# Substitutions in a minibinder against a Candida cell wall protein

The target was the Hyphally-regulated cell wall protein N-terminal domain-containing protein from Candida.

Target sequence: MQFFKSVSLLALAAQAFAGLSQYQFFAKTGNKELDGHGLYYIHEGAAINYYFLANNTETSSASVVTYNDETQEFYYQVNPQIRFVLTVSGGILQLSAGEPLKTSIGDDGIISFNGSELLSVVKSIDDPYGYSKENFAVTVKDDHGGIPISIEARKYESS

Starting binder sequence: DEEFMERQTMAFIEVLRKIERKIMEEMDKRGVSGEERDEVRELAYETFENLLSEFIKMLKRIMAQ

Computed backbone of the complex, before any changes:
Amino acid sequence: MQFFKSVSLLALAAQAFAGLSQYQFFAKTGNKELDGHGLYYIHEGAAINYYFLANNTETSSASVVTYNDETQEFYYQVNPQIRFVLTVSGGILQLSAGEPLKTSIGDDGIISFNGSELLSVVKSIDDPYGYSKENFAVTVKDDHGGIPISIEARKYESS
Amino acid sequence: DEEFMERQTMAFIEVLRKIERKIMEEMDKRGVSGEERDEVRELAYETFENLLSEFIKMLKRIMAQ
């Protein structure tokens, strides 16, 4: 199940009005079955949202996030009180509370952090809600037969 | 003041995470899976985000004194 929330659209509009840039993430990979698929996040715990790979290349399947190029931080502003930041914890790419991951967007749109563009998608990571049994989670570890990807950040146009 | 708010917010999040882990353990014991587990996840997302939002509102009101 995917969420599209009218509150989320209003929050994105407010951020765009404040001059911040919005992006969507898409997989870049040599695997033709996965290349160009969007990334979305889903609840896996309080203030923990894991990133997963969508089953298609439709732009509407990719979650929208905000980028501050002064701090080099991606985040989702849920409402005035709650902000989830892009980070890695337990090897899992996620939007969560805590310390943001400083992330660069290259000239080719590929994001990097900790000096690397390399990530993986993998199933069955023993996530709390078990969503990864049927869906690819996005990880920085490649120890379970994961499929290597990079992430292309595409600028989101709200119109 | 911002450090205080951040510390209290993270502490509250940890309490919510502990409660959620206990709920997940109970679902495991009862064999809850598939669509029913997905429904619980959706409810948990809404519930915990609302609680966190109200907690932060309360902190902001107190700190505005």

All structures and binding outcomes described here were computed, and none was measured in an experiment.

## 1. E20N

Binder E20, in helix 1, hydrogen-bonded to target H43, Y129 and the backbone of A46, and lay against G45 and Y129. With E20N, predicted binding was reduced, and the starting sequence remained the working design. The variant could not be placed reliably on the target. Asparagine, shorter and uncharged, probably could not sustain the same hydrogen bonds.

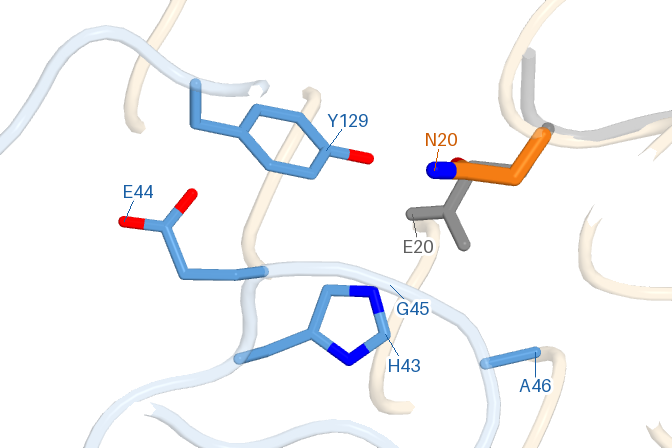
E20N overlaid on the earlier pose, with the old side chain gray, the new one orange, and target H43, E44, G45, A46 and Y129 blue. The close-ups each come from a single predicted structure, whose polar contacts are dashed; some don't hold up in repeat predictions, and the text doesn't count them.

## 2. G34R

G34R replaced a helix 2 glycine that had no persistent contact with the target. The variant was expected to be a stronger binder and was kept. The arginine formed a salt bridge with target E134, suggesting that a long, positive side chain reached a previously unused surface.

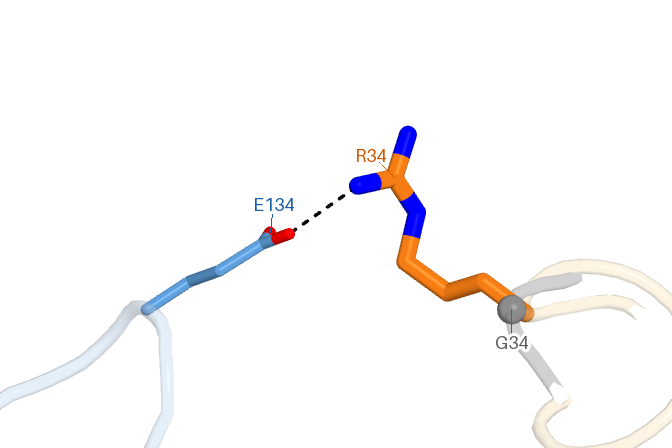
G34R beside target E134.

## 3. E49N

Binder E49, in helix 2, only grazed target V78, I82 and F84. E49N greatly improved predicted binding and entered the working design. The asparagine rested against target F84. The likely benefit was the removal of a charge from the edge of a hydrophobic patch, where a carboxylate would lose water without gaining a partner.

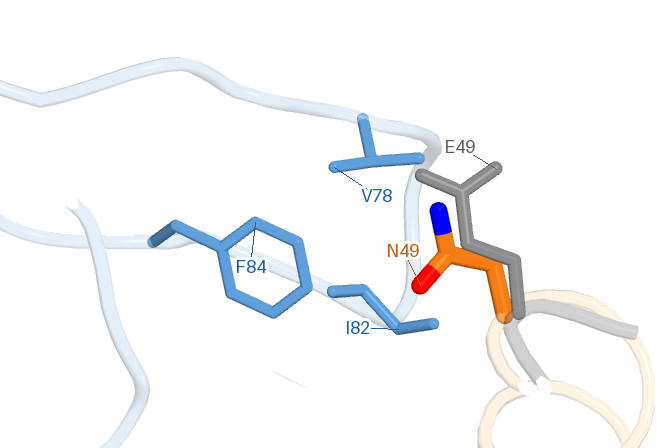
E49N with target V78, I82 and F84.

## 4. V40M

V40M lengthened a helix 2 side chain that made marginal contact with target Y129. Predicted binding was essentially unchanged, so valine stayed. Methionine also only brushed Y129, and a contact gained between binder A44 and target H43 brought no evident benefit.

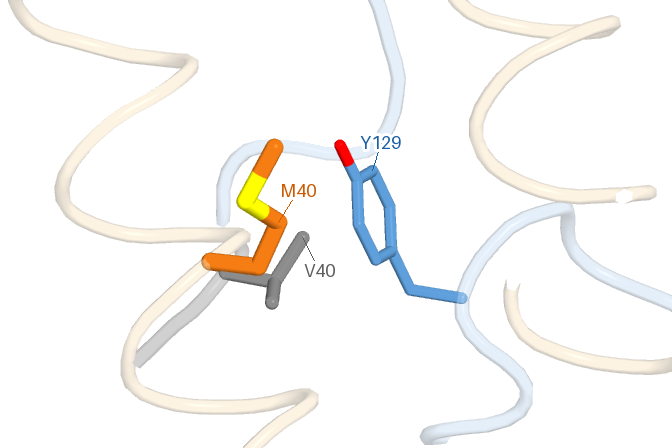
V40M near target Y129.

## 5. M24V+Y45D

Binder M24, in helix 1, touched target P128 and Y129, while binder Y45, in helix 2, touched target H43. By the model, M24V+Y45D was more likely to bind, and both substitutions were carried forward. Valine still met Y129, and aspartate still met H43. These contacts did not explain the gain, and neither substitution could be credited alone.

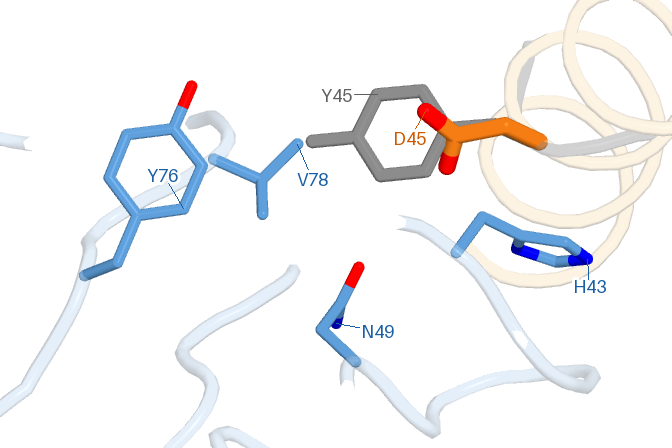
Y45D among target H43, N49, Y76 and V78.

## 6. R41W

R41W altered a helix 2 residue lying against target I42, H43 and Y129. The variant was expected to be a much weaker binder and was set aside. Tryptophan kept those partners, reached target Y131 and hydrogen-bonded to the H43 backbone, but binder M27 and R37 both lost contact with Y129. The rigid ring may have crowded its neighbours.

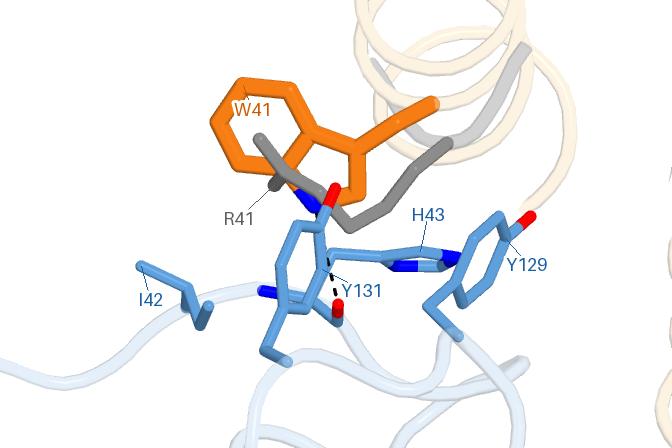
R41W with target I42, H43, Y129 and Y131.

## 7. I13M+L52W

Binder I13, in helix 1, contacted target A47, and binder L52, in helix 2, contacted target I82. I13M+L52W sharply reduced predicted binding and was not retained. Methionine stayed on A47, while tryptophan spread across target A47, I82 and A97. Binder R17 lost its hydrogen bond to the A47 backbone, so the added bulk may have disturbed a polar anchor, although the two substitutions were not separated.

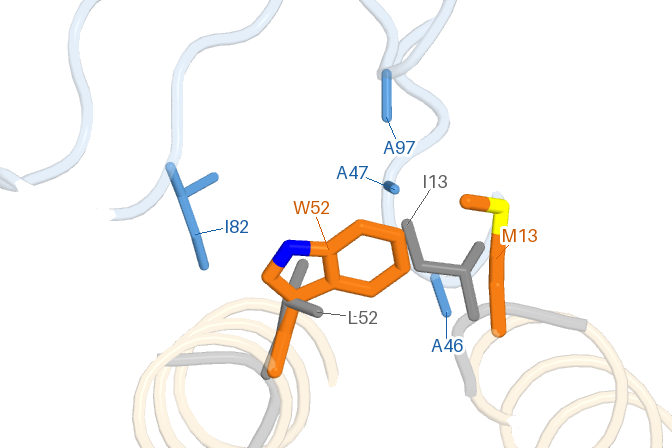
I13M+L52W around target A46, A47, I82 and A97.

## 8. R37Y+R41G

R37Y+R41G replaced two helix 2 arginines, the first touching target Y129 and the second target I42, H43 and Y129. Predicted binding was improved, and the pair joined the working design. Tyrosine maintained contact with Y129, whereas glycine scarcely reached the target. Binder M27 lost Y129, but binder R34 gained a hydrogen bond to that residue's backbone and lay against target Y131. Together, the substitutions may have let R34 settle onto this loop.

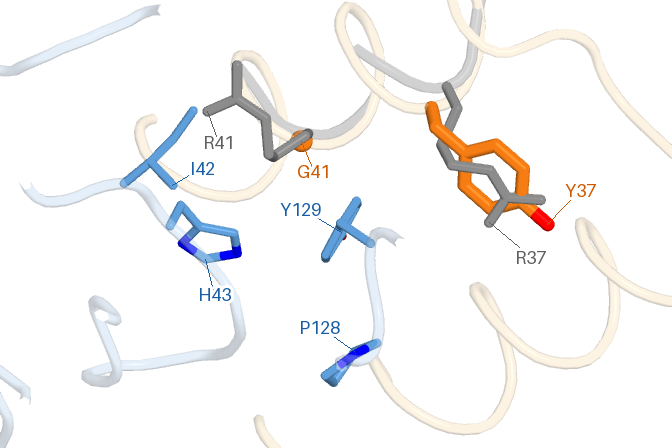
R37Y+R41G beside target I42, H43, P128 and Y129.

## 9. R34K+V40I

Binder R34 now hydrogen-bonded to the backbone of target Y129 and G130 and touched Y131, while binder V40 skimmed Y129. R34K+V40I was far less likely to bind, by the model, and was dropped. Lysine formed a salt bridge with target E134 in place of the loop contacts, and isoleucine found no lasting partner. Contacts also rearranged around target Q81. Losing the guanidinium group, which can bridge several backbone carbonyls, was a plausible cause, though V40I may have contributed.

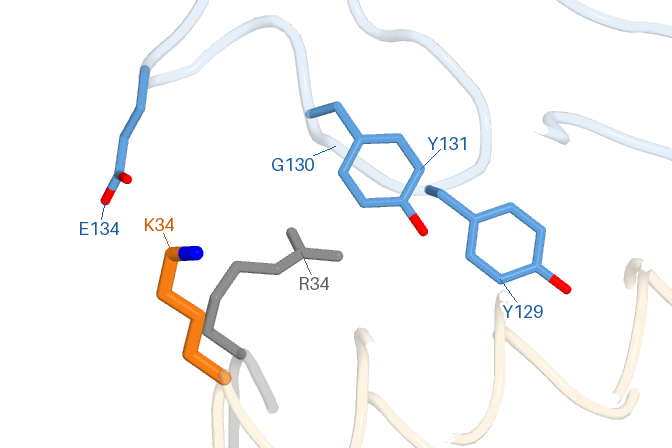
R34K with target Y129, G130, Y131 and E134.

## 10. D45T+N49I

Binder D45 formed a salt bridge with target K5 and a hydrogen bond with H43, and binder N49 touched target V78 and F84. The D45T+N49I variant was expected to be a weaker binder, so the working design stood. Threonine kept the H43 bond but lost K5, while isoleucine exchanged F84 for target I82. New hydrogen bonds reached target N79 and Y131, but several contacts disappeared, including that of binder R34 with target G130. Both new residues were β-branched and may have suited the helix poorly; their individual effects remained unresolved.

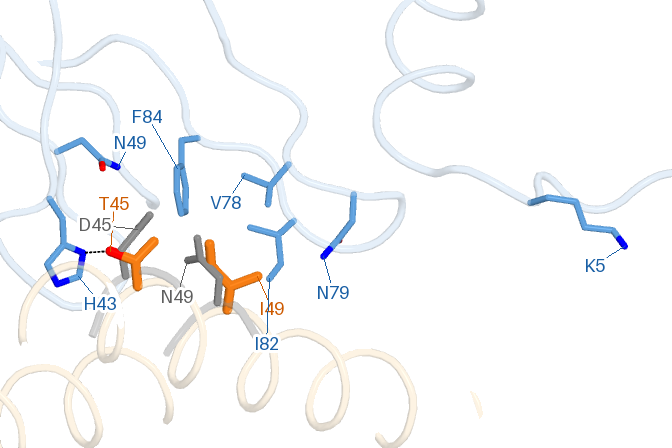
Binder D45T+N49I among target K5, H43, V78, N79, I82 and F84.

## 11. E20Q

E20Q removed the charge, while preserving the length, of the binder glutamate bonded to target H43, Y129 and the A46 backbone. Predicted binding fell steeply, and glutamate was retained. Glutamine still touched target G45 and Y129 but traded all three hydrogen bonds for one to the backbone of target E44. Taken with E20N, this suggested that the site needed a carboxylate, with two oxygens able to accept hydrogen bonds.

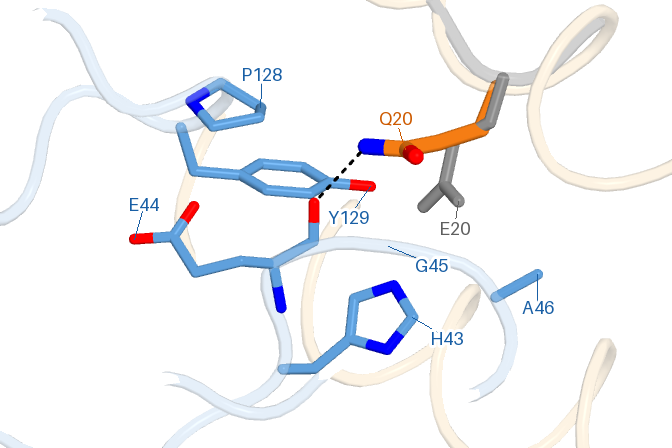
E20Q with target H43, E44, G45, A46, P128 and Y129.

## 12. I56M

Binder I56, late in helix 2, leaned on target Q81. By the model, I56M was about equally likely to bind, and it was not adopted. Methionine made the same contact, which apparently tolerated either hydrophobic shape.

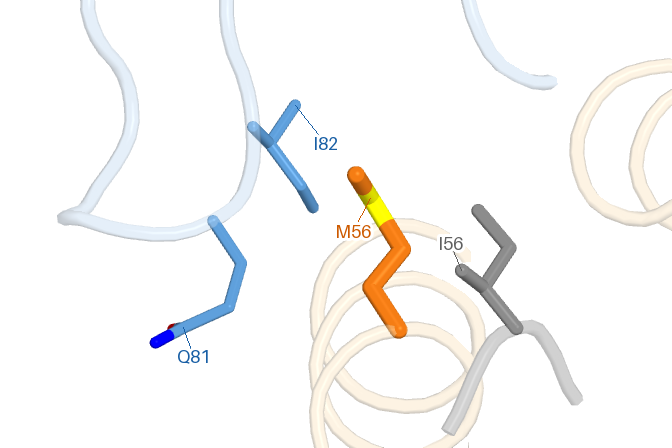
I56M near target Q81 and I82.

## 13. D45A

D45A removed the binder carboxylate that engaged target K5 and H43. Predicted binding was about the same, and aspartate stayed. Alanine still touched H43 but formed neither the salt bridge nor the hydrogen bond. Those bonds probably did little more than repay the cost of taking the charge out of water.

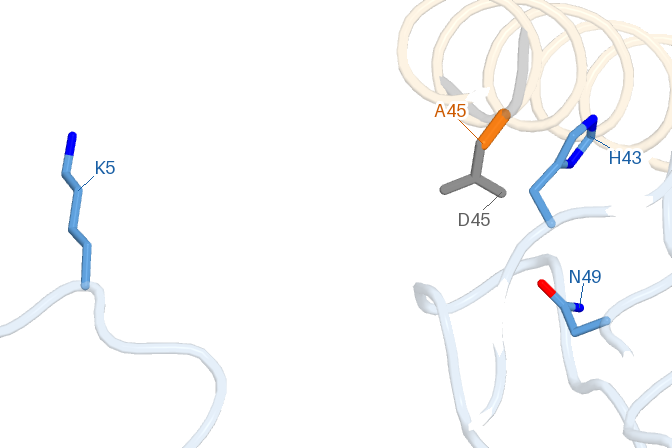
D45A beside target K5, H43 and N49.

## 14. R17M+A44T

Binder R17, in helix 1, hydrogen-bonded to the backbone of target A46 and A47 and touched A46 and I48. Binder A44, in helix 2, sat against target H43. R17M+A44T was expected to be a far weaker binder and was discarded. Methionine retained only I48, threonine hydrogen-bonded to target H43 and Y129, and the binder shifted, with R34 losing its bond to target G130. The missing arginine bonds, extra bulk at position 44, or both could have been responsible.

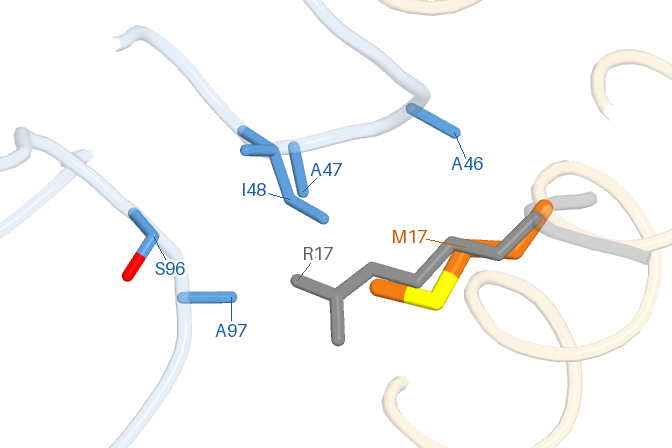
R17M among target A46, A47, I48, S96 and A97.

## 15. A44D+D45A

A44D+D45A swapped neighbouring binder residues that both touched target H43, with D45 also paired to target K5. Predicted binding was greatly reduced, leaving the working design in place. No reliable bound arrangement emerged. Because D45A alone had been tolerated, A44D was the likely cause, perhaps by forcing a larger, charged group into a tight space against H43.

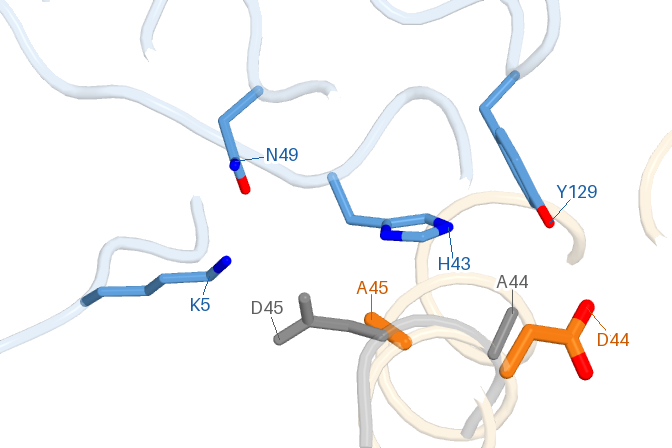
A44D+D45A overlaid on the earlier pose, with target K5, H43, N49 and Y129.

## 16. D45R

D45R reversed the charge of the binder residue bonded to target K5 and H43. The variant was expected to bind about as well and was not carried forward. Arginine still lay against H43, while binder M10 lost target A97 and binder N49 lost target F84. As with alanine, the result suggested that charge mattered little at position 45.

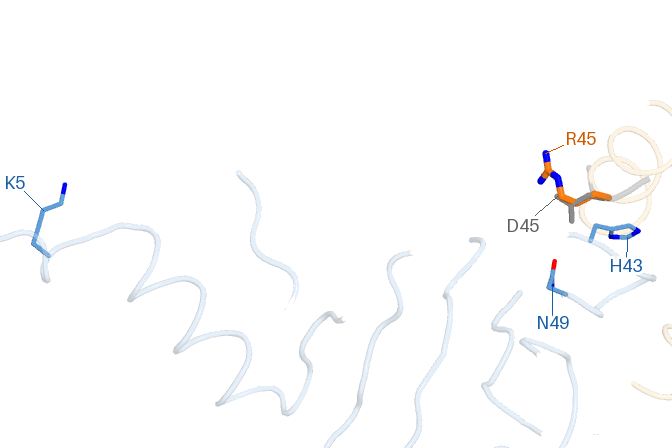
D45R beside target K5, H43 and N49.

## The final design and the target's preferences

The best design was that of trial 8, carrying M24V+G34R+R37Y+R41G+Y45D+E49N. It was expected to be a much stronger binder than the start, and its interface was modelled with confidence.

Final binder sequence: DEEFMERQTMAFIEVLRKIERKIVEEMDKRGVSREEYDEVGELADETFNNLLSEFIKMLKRIMAQ

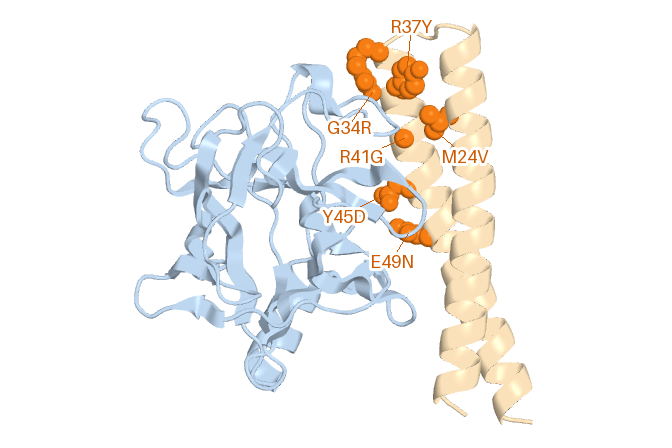
The final complex, with the target pale blue, the binder pale orange and side chains differing from the start as orange spheres.

The predictions favored a few precise polar anchors. The clearest was glutamate at binder position 20, linking target H43, A46 and Y129, where neither amide served as a replacement. Arginine was favored at 34, against the backbone of target Y129 and G130, and probably at 17, against that of A46 and A47, although R17 was replaced only within a pair.

Around these anchors, the predictions favored modest side chains on the binder: asparagine over glutamate at 49, beside target V78 and F84, and alanine at 44, against target H43. Binder V24 with D45, and Y37 with G41, were supported as pairs. Position 45 accepted aspartate, alanine or arginine, and positions 40 and 56 accepted methionine.

The predictions argued against aspartate at binder position 44, tryptophan at 41, and the pairs I13M+L52W, R34K+V40I, D45T+N49I and R17M+A44T. Both tryptophans touched more of the target in variants with much poorer predicted binding, suggesting that added contact was worth less than preserving the neighbouring interactions.